Researcher: The target is 1,4-alpha-glucan branching enzyme from Bacteroidota, possibly a single domain of it: METSKQTSNHQQIKQWAEERNGVPTRIKGTGNSTSDGVLRIHFPEHSNADDFEEISWDDFFETFDDKNLNFLYQDEKEDGETSTFHKFVNKD

The starting antibody Fv, numbered sequentially along each chain: VH: EVQLVESGGGLVQPGGSLRLSCAASGFTFSDSEMHWVRQATGKGLEWVSGILFNGYTYYPDSVKGRFTISRENAKNSLYLQMNSLRAGDTAVYYCAREEYDDGSDSFAMDVWGQGTTVTVSS VL: DIQMTQSPSTLSASVGDRVTITCRASQSIYKFLAWYQQKPGKAPKLLIYKASILESGVPSRFSGSGSGTEFTLTISSLQPDDFATYYCKQDLFDDTFGQGTKVEIK

Predicted structure:
Amino acid sequence: METSKQTSNHQQIKQWAEERNGVPTRIKGTGNSTSDGVLRIHFPEHSNADDFEEISWDDFFETFDDKNLNFLYQDEKEDGETSTFHKFVNKD
Amino acid sequence: EVQLVESGGGLVQPGGSLRLSCAASGFTFSDSEMHWVRQATGKGLEWVSGILFNGYTYYPDSVKGRFTISRENAKNSLYLQMNSLRAGDTAVYYCAREEYDDGSDSFAMDVWGQGTTVTVSS
Amino acid sequence: DIQMTQSPSTLSASVGDRVTITCRASQSIYKFLAWYQQKPGKAPKLLIYKASILESGVPSRFSGSGSGTEFTLTISSLQPDDFATYYCKQDLFDDTFGQGTKVEIK
């Protein structure tokens, strides 16, 4: 089984998300500008978009860098299926 | 049956160390997020530590640097190493499973153990 | 850090009463809030997650509502089994519990 993976590389995060049909979003009501808020990658195949506000990758990564985040992710589940598990954590 | 059973509590002097264990059964432990939550007598619940299925760990400032959460997925076991213990760490310590729903942000601690008691006293 | 504040701290009620408990977050957590019930000497039990979704096996007299910073737990007709302490917990950031609301027999 794979252990934890982390990255702050924007292209790697974008590629991981887009390979899974993920789109950059933030949780509604958590930002005070279009470039702020609680970041999520939304997977439309798994849930509806009611909780999310879609933003550009540029705005996503601006917030990601401003909040000094790392991206914690999993490529495959234990059974070998593609995983959409991810979490944003502080770089320290 | 999904079950969590804590052990390792006891009486310890200030400055001492103690290691808590939590034995899990009835679910795929390696896929779960696990937590320790404590409760002092007559007080509310306080989150103490969390660990993701992939080994990433979290702590609140109150225990950071003193407590270390860990897991052994092959043994279905969760641990809490507690060092530099203080009187304020006296509590019942629960382990809890947080349900993760892939593709959803719905998270809740749906399974709890019965707790193990830690008493820090001279 | 997110502060979670419950009110009231203690509530006295009779069997059959409608009971409402409030939880307030210091910043928006959208719908990412859970409610737990705890009886003396027992571990907490999950009642509601994502603000309003009942956990399996929880009686329908329990309901949750709210979004953003203000949330409520309602027991429509209090039963003897419902005398307990109730905690909210935010699930959006780390994990933070409210201080609890004790529901006592009047």

Modeller: All structures and binding outcomes here are computed predictions, not measurements.

Researcher: What happens with heavy-chain Asp102Glu + Asp105Tyr and light-chain Tyr30Ala?

Modeller: The modelled interaction gets stronger, making this the working design. Glu102 keeps the salt bridge to target Lys77. Tyr105 gives up a bridge to target Arg40 to pack against His42, Phe43, Ser47 and Phe52, while Ala30 loses most of tyrosine's packing. The pose also shifts, so no single swap earns the credit.

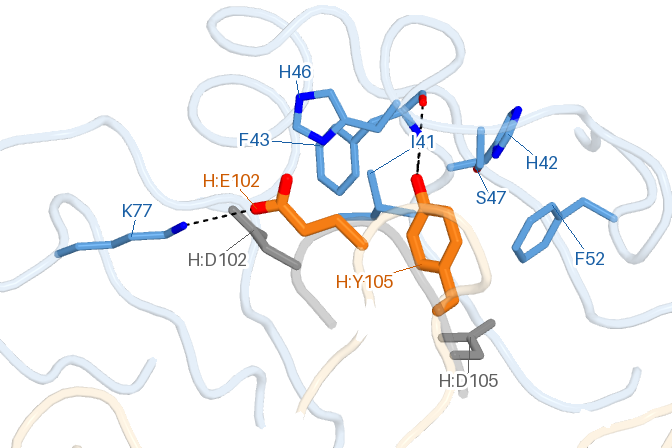
Heavy-chain Asp105Tyr + Asp102Glu near target Phe52 and Lys77, with old side chains gray, new ones orange and target residues blue. These views use one predicted model apiece and draw its polar contacts as dashes; the discussion ignores those that don't recur across predictions.

Researcher: And heavy-chain Phe53Asn, in CDR-H2?

Modeller: Predicted binding holds level, so the working design stays. The ring's packing on target Gln74 and Phe85 gives way to a hydrogen bond with Ser4.

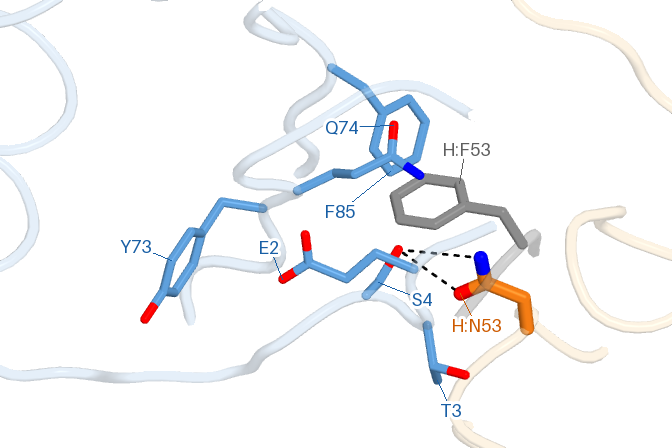
Heavy-chain Phe53Asn with target Ser4, Gln74 and Phe85.

Researcher: Next door, heavy-chain Asn54Arg?

Modeller: The modelled interaction is about the same, and the swap is dropped. Asparagine rests against target Ser4, whereas arginine only grazes Glu2, forming no salt bridge.

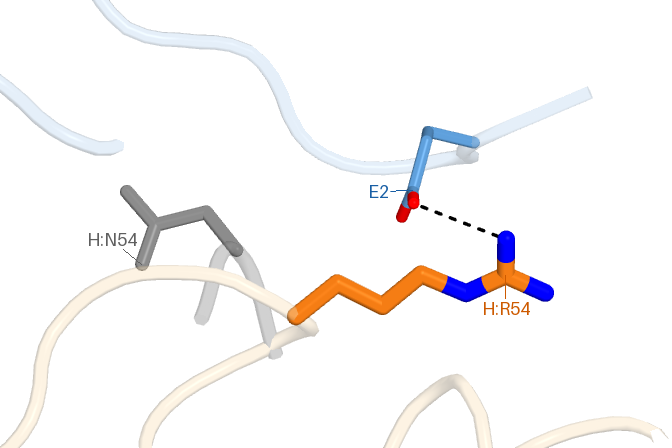
Heavy-chain Asn54Arg near target Glu2, with the old binder overlaid on the new pose.

Researcher: What about heavy-chain Phe107Glu, in CDR-H3?

Modeller: It leaves predicted binding much as it was, so Phe107 stays. A salt bridge to target Lys87 replaces packing on Phe85 and Lys87, apparently an even exchange.

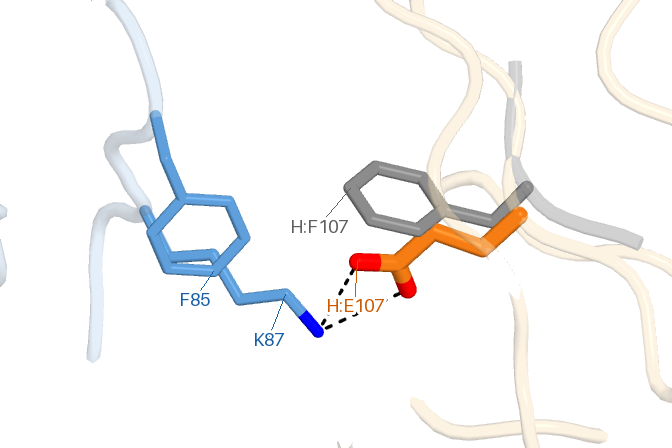
Heavy-chain Phe107Glu with target Phe85 and Lys87.

Researcher: How about heavy-chain Tyr58Gln + Phe107Tyr with light-chain Leu92Phe?

Modeller: The combination is predicted to impair binding and is discarded. Position 58 remains marginal, and Tyr107 hydrogen-bonds to the backbone of target His86 but stops packing on Lys87. Phe92 adds target Ile27 to its Val38 contact, while light-chain Phe93 loses Val38. Crowding is possible, but the culprit is unclear.

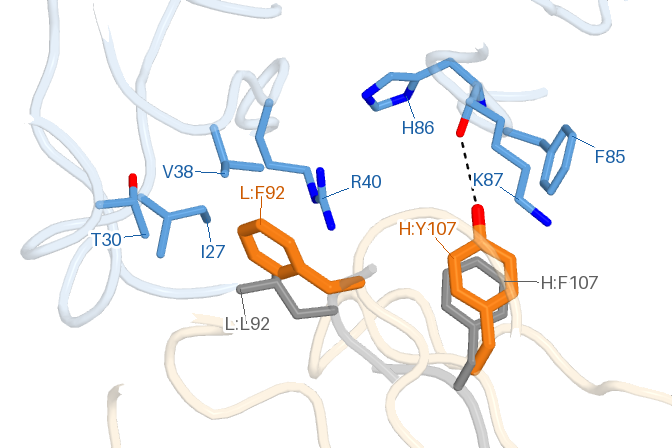
Light-chain Leu92Phe and heavy-chain Phe107Tyr with target Ile27, Val38, Phe85 and His86.

Researcher: What does heavy-chain Tyr105Ile do?

Modeller: The modelled interaction hardly changes, and Tyr105 stays. Isoleucine keeps only target Phe52, losing the wider packing and a hydrogen bond to the Phe43 backbone. Those extra contacts seem dispensable, or are offset by new light-chain contacts with target Asp51.

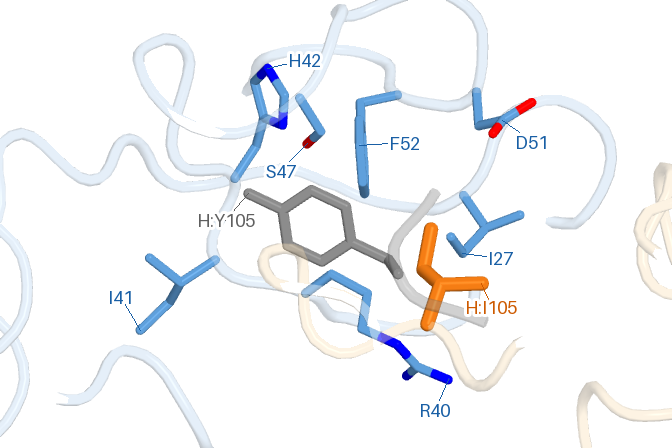
Heavy-chain Tyr105Ile with target His42, Ser47 and Phe52.

Researcher: And heavy-chain Phe53Val?

Modeller: Predicted binding is essentially unchanged, so it isn't adopted. Valine still reaches target Gln74 and Phe85. Together with the asparagine result, this suggests a ring is optional here.

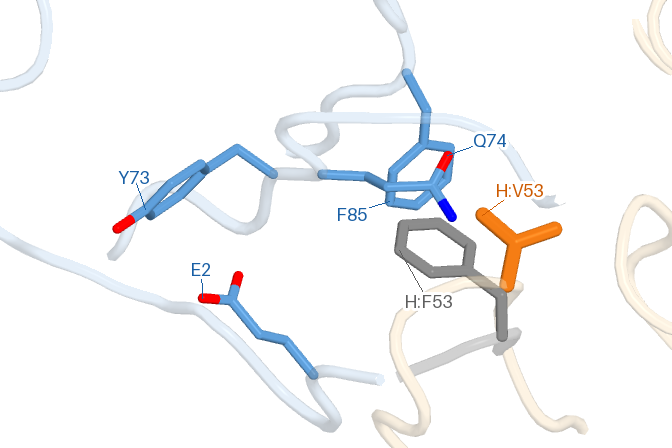
Heavy-chain Phe53Val with target Gln74 and Phe85.

Researcher: What comes of heavy-chain Leu52Gly + Tyr100Gly + Tyr105Ala?

Modeller: The modelled interaction gets weaker, and the set is rejected. Gly52 loses leucine's packing on target Leu72, Phe85 and Lys87, Gly100 loses a faint touch on Thr84, and Ala105 merely brushes Arg40. The pose moves, plausibly because so much supporting bulk disappears at once.

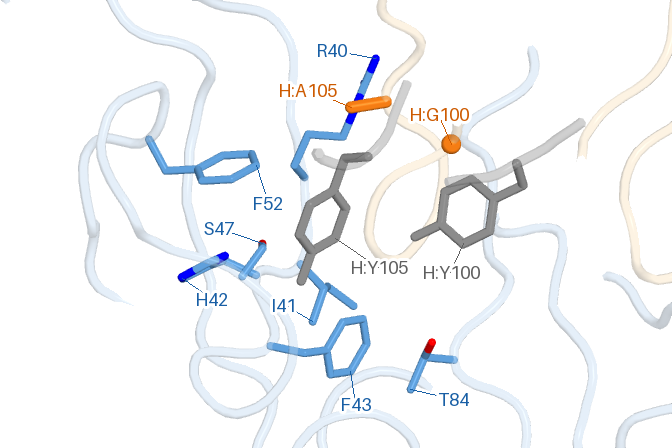
Heavy-chain Tyr105Ala + Tyr100Gly with target Arg40, Phe52 and Thr84.

Researcher: Then heavy-chain Phe53Tyr + Asn54His + Tyr56Val with light-chain Ser28Ala?

Modeller: There is no clear change in predicted binding, and none is kept. Tyr53 adds target Ser4 and His54 adds Leu72, perhaps compensating as Val56 loses packing on Leu72 and Val89. Light-chain position 28 is peripheral either way.

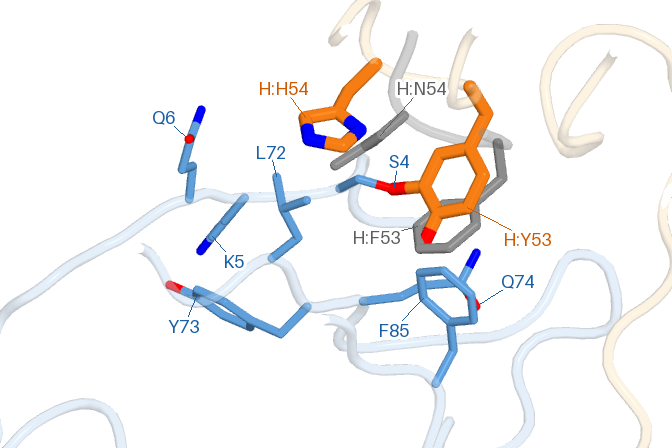
Heavy-chain Phe53Tyr + Asn54His with target Ser4, Leu72, Gln74 and Phe85.

Researcher: What about light-chain Lys31Ser, in CDR-L1?

Modeller: This swap is predicted to improve binding and joins the working design. Lysine only skims target Asp51, but serine hydrogen-bonds to it, and light-chain Ala30 and Phe32 now pack there too. The shorter side chain may let the loop settle closer.

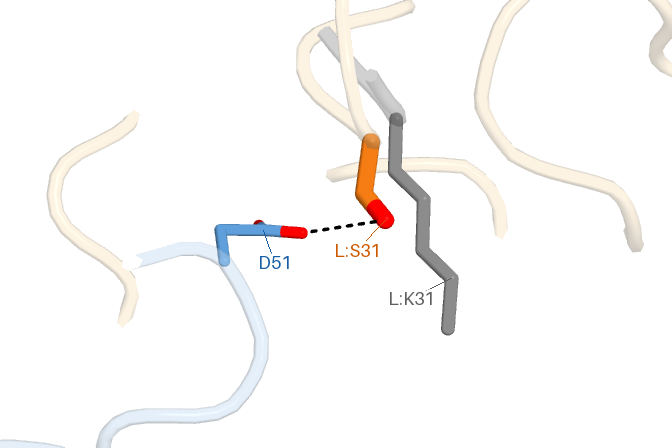
Light-chain Lys31Ser with target Asp51.

Researcher: And heavy-chain Asp31Ser + Leu52Tyr + Tyr100Trp with light-chain Ser31Arg?

Modeller: The modelled interaction stays about level, so the working design stands. Tyr52 extends to target Val89, Trp100 trades a hydrogen bond with Thr84 for packing, and Arg31 forms a salt bridge with Asp51. Heavy-chain Ser31 loses target Glu78, so gains and losses may cancel.

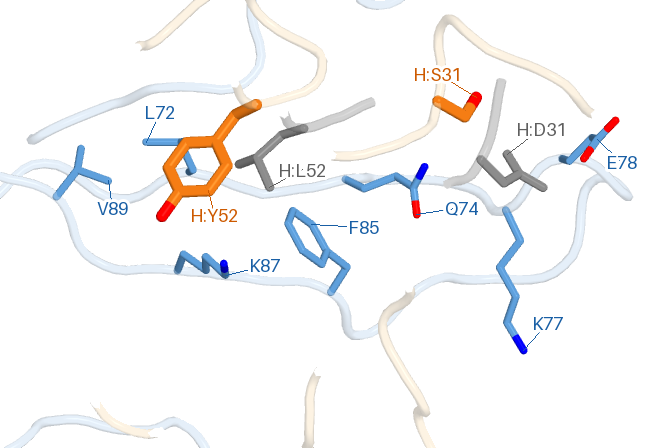
Heavy-chain Leu52Tyr + Asp31Ser with target Leu72, Glu78, Lys87 and Val89.

Researcher: How do heavy-chain Glu33Ile + Leu52Tyr + Tyr105Asp and light-chain Ser31Lys fare?

Modeller: Together they make the modelled interaction stronger, and all are carried forward, including the reversions to Asp105 and Lys31. Ile33 gives up a salt bridge with target Lys87 to pack on Phe85, which Tyr52 also reaches. Asp105 hydrogen-bonds to target Ser47 and, through its backbone, Arg40, while keeping Phe52. Lys31 packs on target Asp51 in place of serine's hydrogen bond. Better burial of Phe85 may help, but this trial cannot separate the contributions.

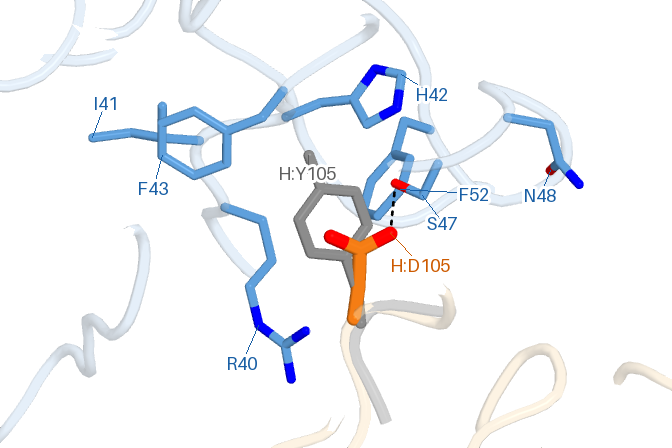
Heavy-chain Tyr105Asp with target Arg40, Ser47 and Phe52.

Researcher: What about heavy-chain Ser104Gly?

Modeller: It is predicted to impair binding, so Ser104 stays. Serine has no steady target contact, and glycine makes only glancing ones. The pose shifts, and heavy-chain Ile33 loses target Phe85. Glycine's flexibility may unsettle CDR-H3.

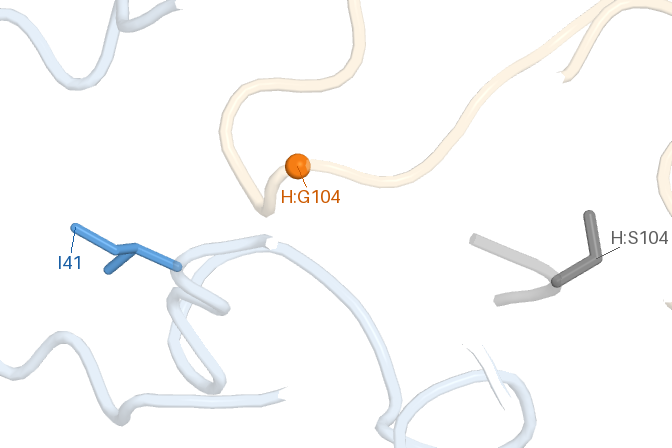
Heavy-chain Ser104Gly near target Ile41, with the old binder overlaid on the new pose.

Researcher: And heavy-chain Thr28Ile + Tyr100Thr + Gly103Met with light-chain Phe32Pro?

Modeller: The modelled interaction gets far weaker, and the set is discarded. No reliable pose emerges, so new contacts cannot be read. The swaps remove Thr28's hydroxyl near target Glu78, Tyr100's ring on Phe85, and Phe32's ring on Ile27, Arg40 and Asp51. Methionine and proline could also distort their loops.

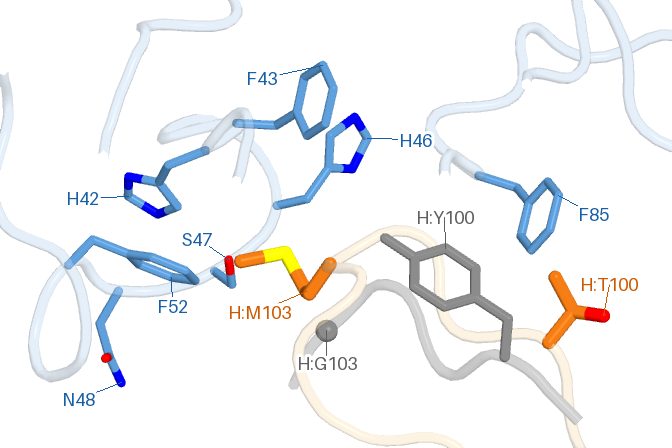
Heavy-chain Gly103Met + Tyr100Thr overlaid on the earlier design's pose, near target His46, Ser47 and Phe85.

Researcher: What does heavy-chain Asp31Leu do in CDR-H1?

Modeller: The swap is predicted to improve binding and enters the working design. Aspartate sits near target Glu78, negative against negative. Leucine packs on that residue, and its backbone hydrogen-bonds to Gln74. Relieved repulsion and added packing probably both contribute, and CDR-H2 gains contacts too.

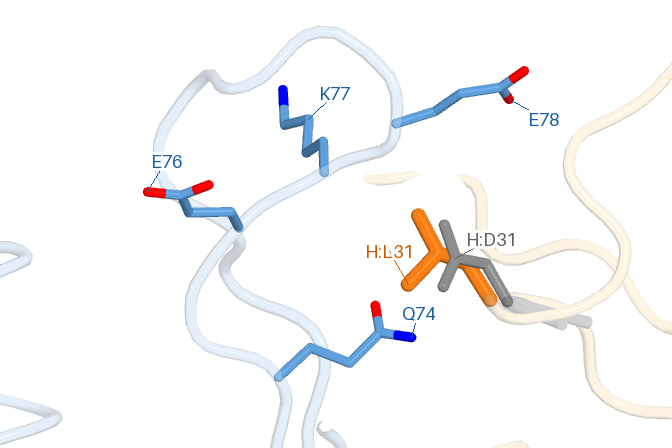
Heavy-chain Asp31Leu with target Gln74 and Glu78.

Researcher: What about heavy-chain Asp105Tyr on this background?

Modeller: The modelled interaction becomes much weaker, so Asp105 remains. Tyrosine regains its earlier contacts but loses the hydrogen bonds to target Arg40 and Ser47, while light-chain Phe32 loses Arg40 and Asp51. Earlier designs accommodated tyrosine, so the cost seems to depend on its surroundings. The contacts don't fully explain its size.

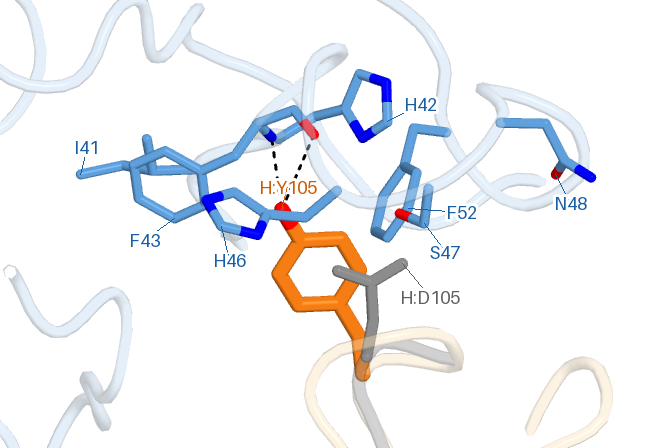
Heavy-chain Asp105Tyr with target His42, Phe43, Ser47 and Phe52.

Researcher: And heavy-chain Tyr56His?

Modeller: Predicted binding barely moves, and Tyr56 stays. Histidine keeps the packing on target Val89 but drops a hydrogen bond to the Asn90 backbone, which evidently contributes little.

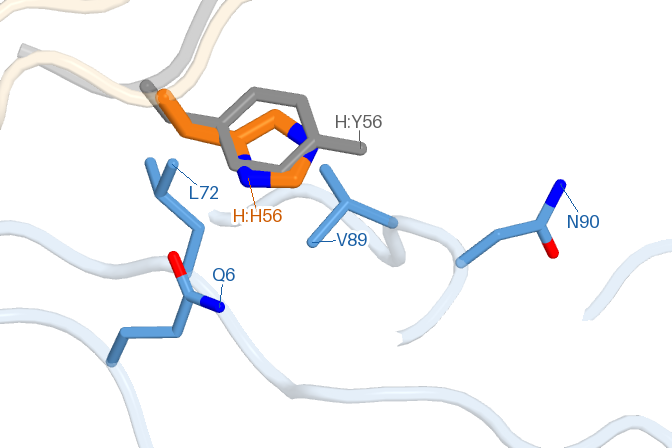
Heavy-chain Tyr56His with target Val89 and Asn90.

Researcher: How about heavy-chain Phe27Asp + Thr28Lys + Leu31Arg + Phe107Tyr?

Modeller: These are predicted to impair binding and are dropped. Asp27 puts negative charge near target Glu78, and Lys28 loses threonine's hydrogen bonds to it. Arg31 packs on target Lys77 and Glu78 and bonds to the Glu76 backbone, but neither new positive residue forms a salt bridge. Tyr107 adds a bond to the target's His86 backbone. Repulsion and lost bonds around Glu78 are plausible causes, though neither is isolated.

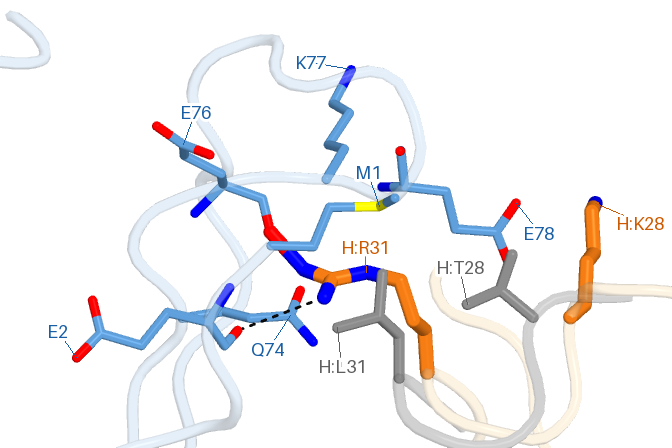
Heavy-chain Leu31Arg + Thr28Lys with target Glu76, Lys77 and Glu78.

Researcher: Which design comes out best overall?

Modeller: The working design from the Asp31Leu trial, whose modelled interaction is far stronger than the start's, with a confidently predicted interface. It carries heavy-chain Asp31Leu + Glu33Ile + Leu52Tyr + Asp102Glu and light-chain Tyr30Ala.

Its sequence: VH: EVQLVESGGGLVQPGGSLRLSCAASGFTFSLSIMHWVRQATGKGLEWVSGIYFNGYTYYPDSVKGRFTISRENAKNSLYLQMNSLRAGDTAVYYCAREEYDEGSDSFAMDVWGQGTTVTVSS VL: DIQMTQSPSTLSASVGDRVTITCRASQSIAKFLAWYQQKPGKAPKLLIYKASILESGVPSRFSGSGSGTEFTLTISSLQPDDFATYYCKQDLFDDTFGQGTKVEIK

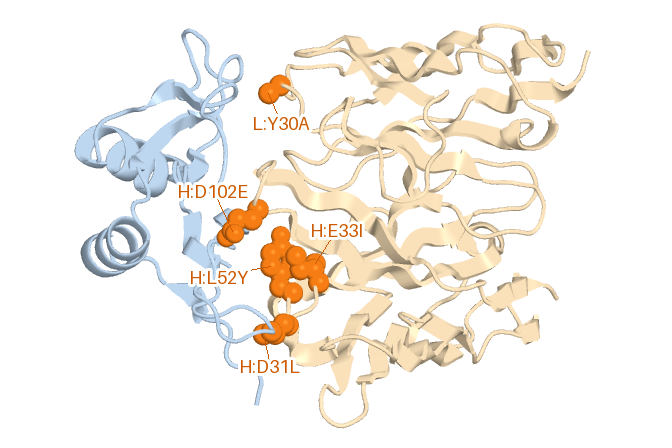
The final complex, with the target pale blue, the binder pale orange and side chains that differ from the start as orange spheres.

Researcher: So what does this target want from a binder?

Modeller: The predictions favor hydrophobic and aromatic cover over the target's Leu72, Phe85, Lys87 and Val89, supplied by heavy-chain Ile33, Tyr52, Tyr100 and Phe107. Beside target Glu78, they favor a hydrogen-bonding threonine at heavy-chain 28 and a nonpolar leucine at 31. Heavy-chain Glu98 and Glu102 pair with target Lys87 and Lys77, while compact, polar Asp105 suits Arg40 and Ser47 in the final setting.

On the light chain, the favored design has hydrophobic Phe32, Leu92 and Phe93 across target Ile27 and Val38, with Lys50 pairing with target Asp51. Heavy-chain 53, 54 and 56 tolerate variety, as does 107 when given glutamate.

The predictions argue against negative charge near target Glu78, glycine at heavy-chain 104, tyrosine at 105 in the final design, and stripping several large interface side chains at once.